The starting design was a helical minibinder of 78 residues, and its target was an archaeal DUF192 domain-containing protein.

Target: MLVRKGARVVCNARLCDGFFSKFRGLMFRREAVPLLFVFDSEARERNAIHSFFCPRFDAVFMDRRKRIVGVEKNIAPWKIAVFPRKAFGYLLELPVGGAKGLREGDALKWTG

Starting design: MSRDEVTNAFLRLTRDELARARDPDLSRGERIAAAQRAEGFAQMAREIRDNPDFDEEWFRDYLGISLEEFAEELRRAQ

The binder's second helix lay along target F19, F20 and F23 and reached the loop around R46. Its fourth helix covered target F28, F53 and W78, while binder E69 formed a salt bridge with target R30. All structures and binding effects here are model predictions, not experimental findings.

## Variant 1

With R20I/I32R/R37L built in, the binder was predicted to be a far looser partner. Positions 20 and 32 kept their neighbors, target I80 and R46. Leucine at 37 gained target F52 but lost F23. That loss may have mattered, as may placing an arginine beside target R46.

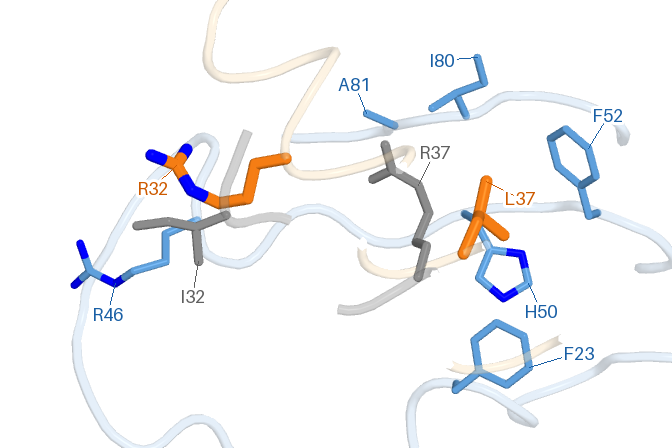
R37L and I32R near target F23, R46, H50 and F52, with old side chains gray, new ones orange and target residues blue. In every panel, a dashed line is a polar contact in that particular model; only those that persist from model to model count as bonds in the text.

## Variant 2

F41M/Q43W pushed predicted binding downward. Methionine at 41 still touched target F23 but traded F52 for F53, and tryptophan at 43 found no partner beyond target F20. Binder R20 also left target I80. Perhaps the phenylalanine ring had fitted its aromatic surroundings better than a flexible chain.

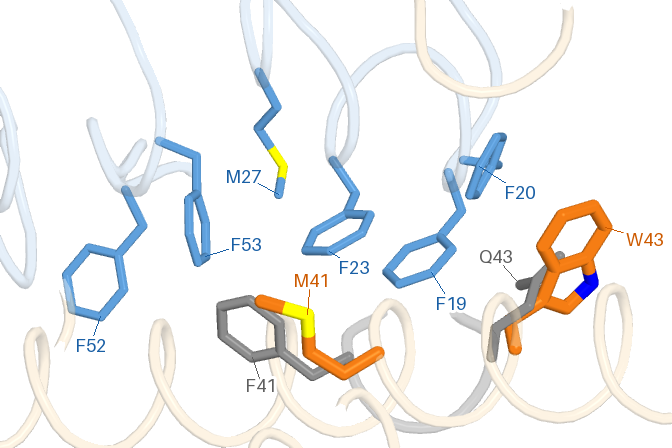
F41M and Q43W near target F20, F23, F52 and F53.

## Variant 3

As a variant of the starting design, A33E/E69M/F70L was a much weaker predicted binder. It could not be placed reliably, so its contacts are unknown. The mutations removed the charge that paired with target R30 and the ring that lay against target F28 and F53, both plausible costs.

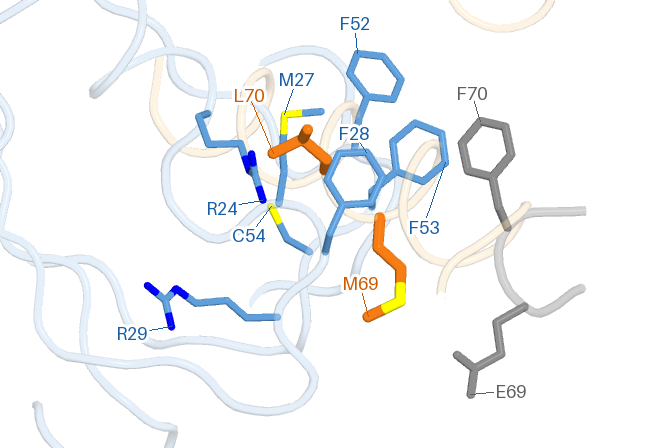
F70L and E69M laid onto the earlier design's pose, near target F28 and F53.

## Variant 4

Predicted binding improved after R3Q/R37W/E39F, making this the best design so far. Tryptophan at 37 kept target F23 and H50, added A48, I49 and F52, and hydrogen-bonded to the I80 backbone. Its broad ring and NH group seemed well suited to this site. Phenylalanine replaced a charge against target F19, while position 3 stayed off the interface. The mutations' separate shares remained unknown.

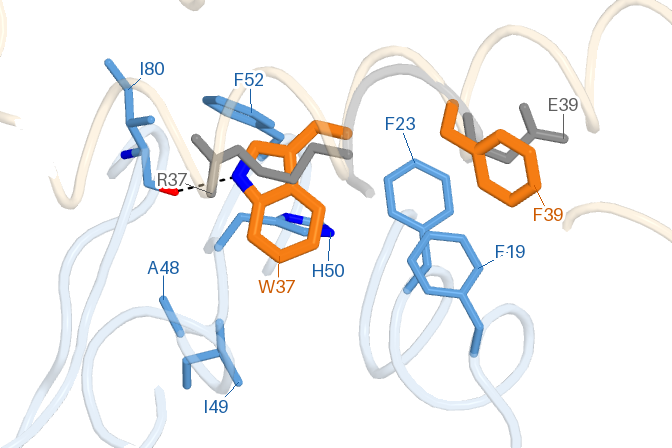
R37W and E39F near target F19, F23, H50, F52 and I80.

## Variant 5

Q36K/M44Y strengthened binding in the model and was carried forward too. Lysine kept glutamine's hydrogen bond to the target R46 backbone and also lay against F19. Tyrosine at 44 bridged target F23 and F28, where methionine in the preceding design had reached only F23. Both plausibly covered more hydrophobic surface, although contacts elsewhere also came and went.

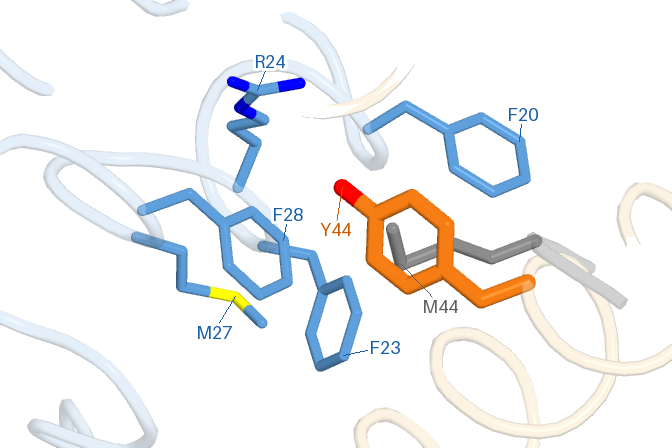
M44Y near target F23 and F28.

## Variant 6

When Y44K/Y62F/E69K was modeled, the complex was greatly destabilized. Lysine at 44 lost target F28 and only grazed F23, while lysine at 69 broke the salt bridge to target R30. Position 62 remained marginal, so the lost ring and reversed charge were the likelier causes.

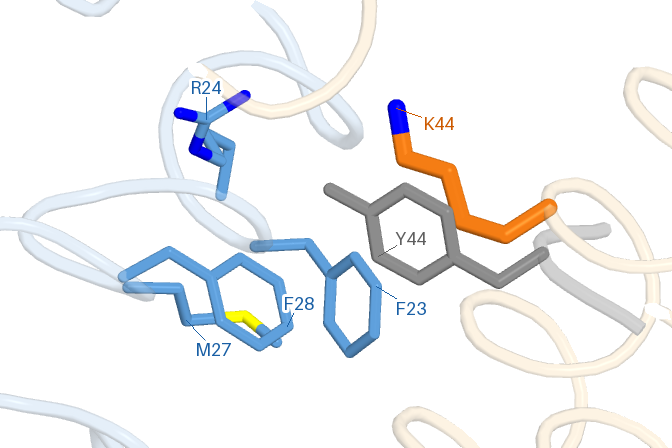
Y44K near target F23 and F28.

## Variant 7

Given F41E/E73K, the binder became a far looser predicted partner. Position 41 left target F23 and F52, position 73 left target F53 and W78, and the whole binder shifted. Burying a carboxylate among phenylalanines is costly, which could explain the move.

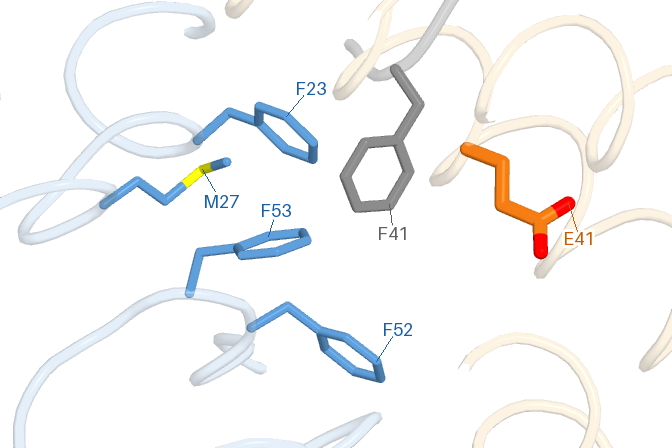
F41E near target F23, F52 and F53.

## Variant 8

Basically, S27A/E69N lowered the computed affinity. Binder S27 had only brushed target E45, so the clearer change was at 69, where the shorter, neutral asparagine lost the salt bridge to target R30. Binder E30 and I32 also slipped off target E45 and R46.

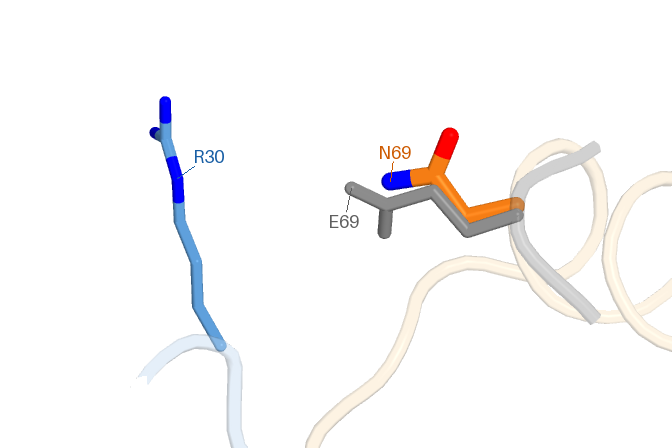
E69N near target R30.

## Variant 9

Against the best design so far, W37A/L63A was expected to bind much more weakly. Alanine at 63 preserved the contacts with target R24 and F28. Alanine at 37 kept only target F52 from tryptophan's broad footprint, suggesting that the missing ring was the main cost.

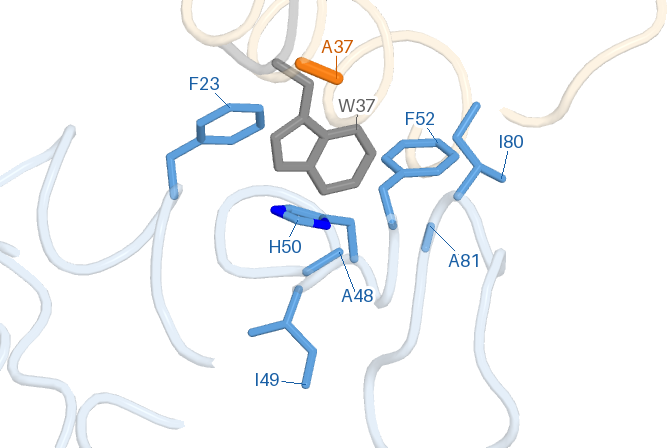
W37A near target F23, A48, I49, H50 and F52.

## Variant 10

Modeled binding improved after Y62K/A77G, and this became the best design so far. Position 62 went from skimming target R24 to making a backbone hydrogen bond with it. Glycine at 77 had less contact with target W78, and binder F10 lost target F53. The new bond may have helped, but the contacts offered only a partial explanation.

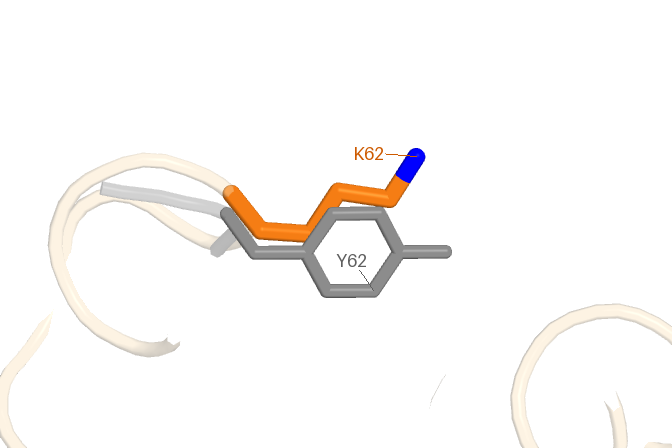
Y62K, with no target residue close enough to be drawn.

## Variant 11

F39M/I65V/F70R severely impaired predicted binding, and no dependable placement emerged. Binder F39 had covered target F19 and F20, while I65 and F70 had met target F28, with F70 also on F53. Removing both rings and putting a charge into that hydrophobic patch was probably too much.

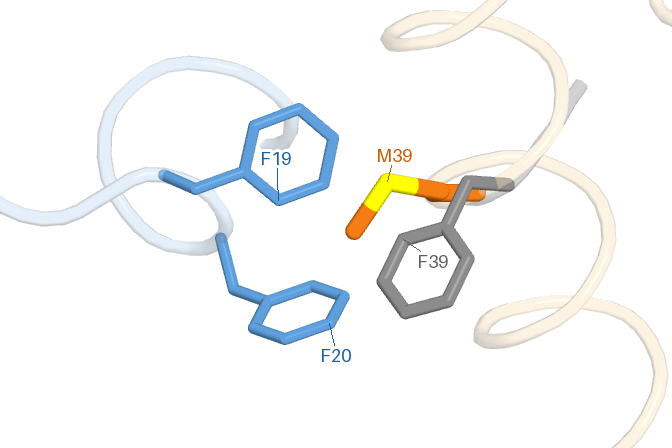
F39M near target F19 and F20.

## Variant 12

When I65M/E73K was modeled, the complex was destabilized. Methionine still touched target F28 and lysine still touched target F53, but the backbone hydrogen bond between position 73 and target W78 disappeared. The charge reversal may have nudged the helix, though methionine could also have contributed.

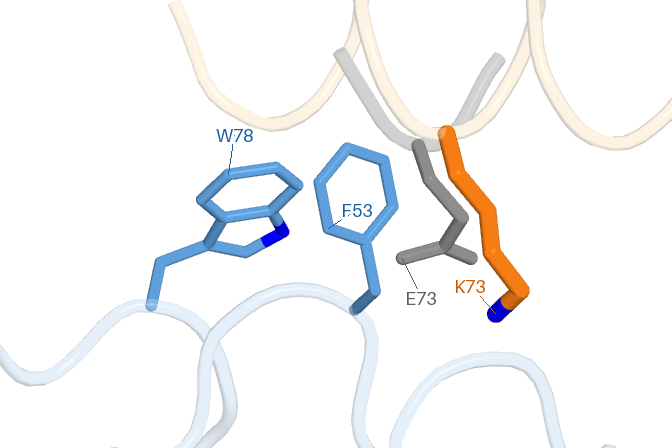
E73K near target F53 and W78.

## Variant 13

Carrying K36A/I65L, the binder was predicted to hold the target far more loosely. Leucine at 65 maintained contact with target F28. Alanine at 36 lost the hydrogen bond to target R46 and hardly reached F19, suggesting that this position needed a long side chain with a donor at its tip.

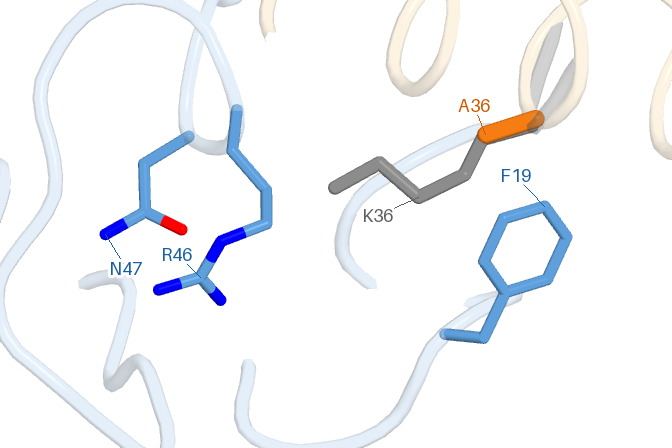
K36A near target F19 and R46.

## Variant 14

K62E/E73R/G77A sent predicted binding down. Glutamate at 62 kept the backbone bond to target R24, and alanine restored packing against target W78. Arginine at 73 lost its bond to W78 but gained target F28 and a hydrogen bond to the F53 backbone. Farther away, binder E30 and I32 lost their contacts, which perhaps outweighed those gains.

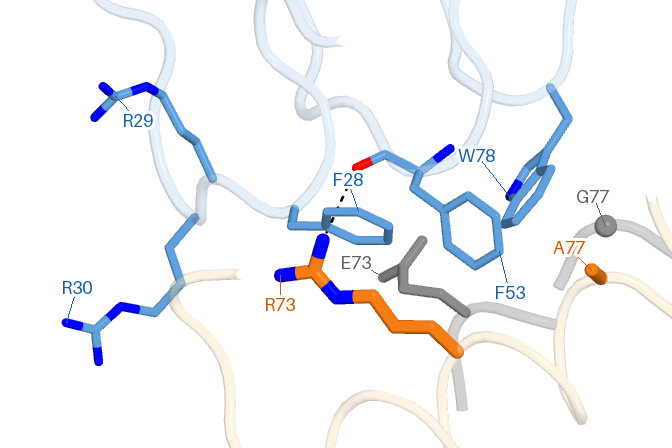
E73R and G77A near target F28, F53 and W78.

## Variant 15

Compared with the best design so far, F10L/E30R was about equally effective in the model, and it was not retained. Leucine at 10 let go of target F28. Arginine at 30 kept target E45 and F83 and added A81, while binder S27 gained a hydrogen bond to E45. These changes either balanced out or mattered little.

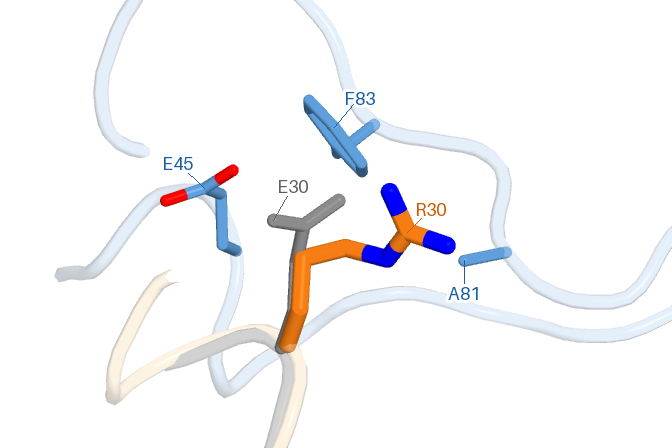
E30R near target E45, A81 and F83.

## Variant 16

Computed binding deteriorated sharply after E30K/F70Y. Both positions kept their partners, although binder W37 lost target F52, so the contacts hardly explained the size of the drop. Since a positive charge at 30 had seemed tolerable, one possibility was that tyrosine's hydroxyl fitted poorly beside target F28 and F53.

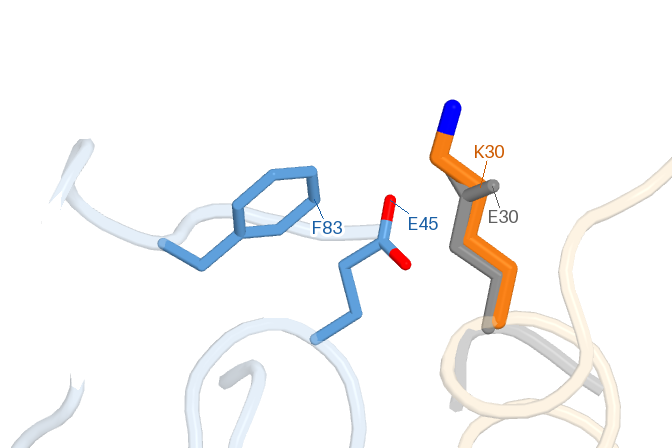
E30K near target E45 and F83.

## Variant 17

A33V/Y44T/E69Q greatly weakened binding in the prediction. Valine at 33 made firmer contact with target R46 and A48. However, threonine at 44 lost target F28 and scarcely met F23, and glutamine at 69 could not form the salt bridge to target R30. Those losses probably dominated.

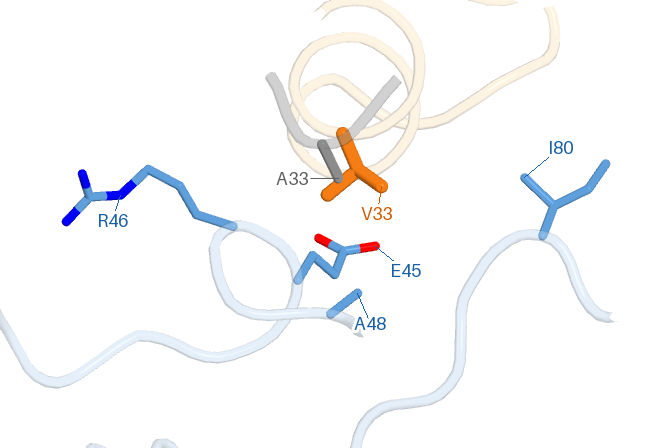
A33V near target R46 and A48.

## The final design

The best design overall was variant 10, which combined R3Q/Q36K/R37W/E39F/M44Y/Y62K/A77G. It was predicted to bind far better than the starting design, with a confidently modeled interface.

Final design: MSQDEVTNAFLRLTRDELARARDPDLSRGERIAAAKWAFGFAQYAREIRDNPDFDEEWFRDKLGISLEEFAEELRRGQ

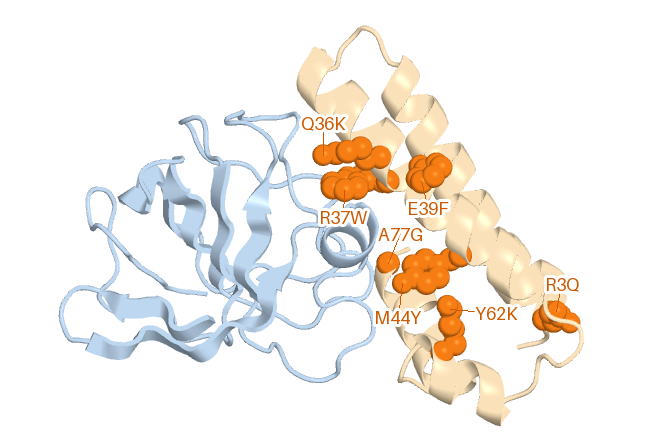
The final complex, with the target pale blue, the binder pale orange and side chains that differ from the start as orange spheres.

## What this target wants

Because the mutations came in groups, each position's role remained an inference. Above all, the predictions favored aromatic side chains against the target's exposed phenylalanines. Binder W37 filled the site around target F23, H50 and F52 and bonded to the I80 backbone. Binder F39 covered target F19 and F20, F41 met target F23 and F52, Y44 bridged target F23 and F28, and F70 lay against target F28 and F53, with binder L63, I65 and L74 alongside.

Around that core, the predictions favored a long hydrogen-bond donor at 36 for the target R46 backbone, glutamate at 69 for target R30, and glutamate rather than lysine or arginine at 73. Backbone bonds from binder 62 and 63 to target R24 completed the edge.

They disfavored shrinking 36, 37 or 44, placing charges at 41, 44 or 70, and removing the negative charge at 69. Even conservative substitutions at 65 and 70 appeared only in variants with weaker predicted binding.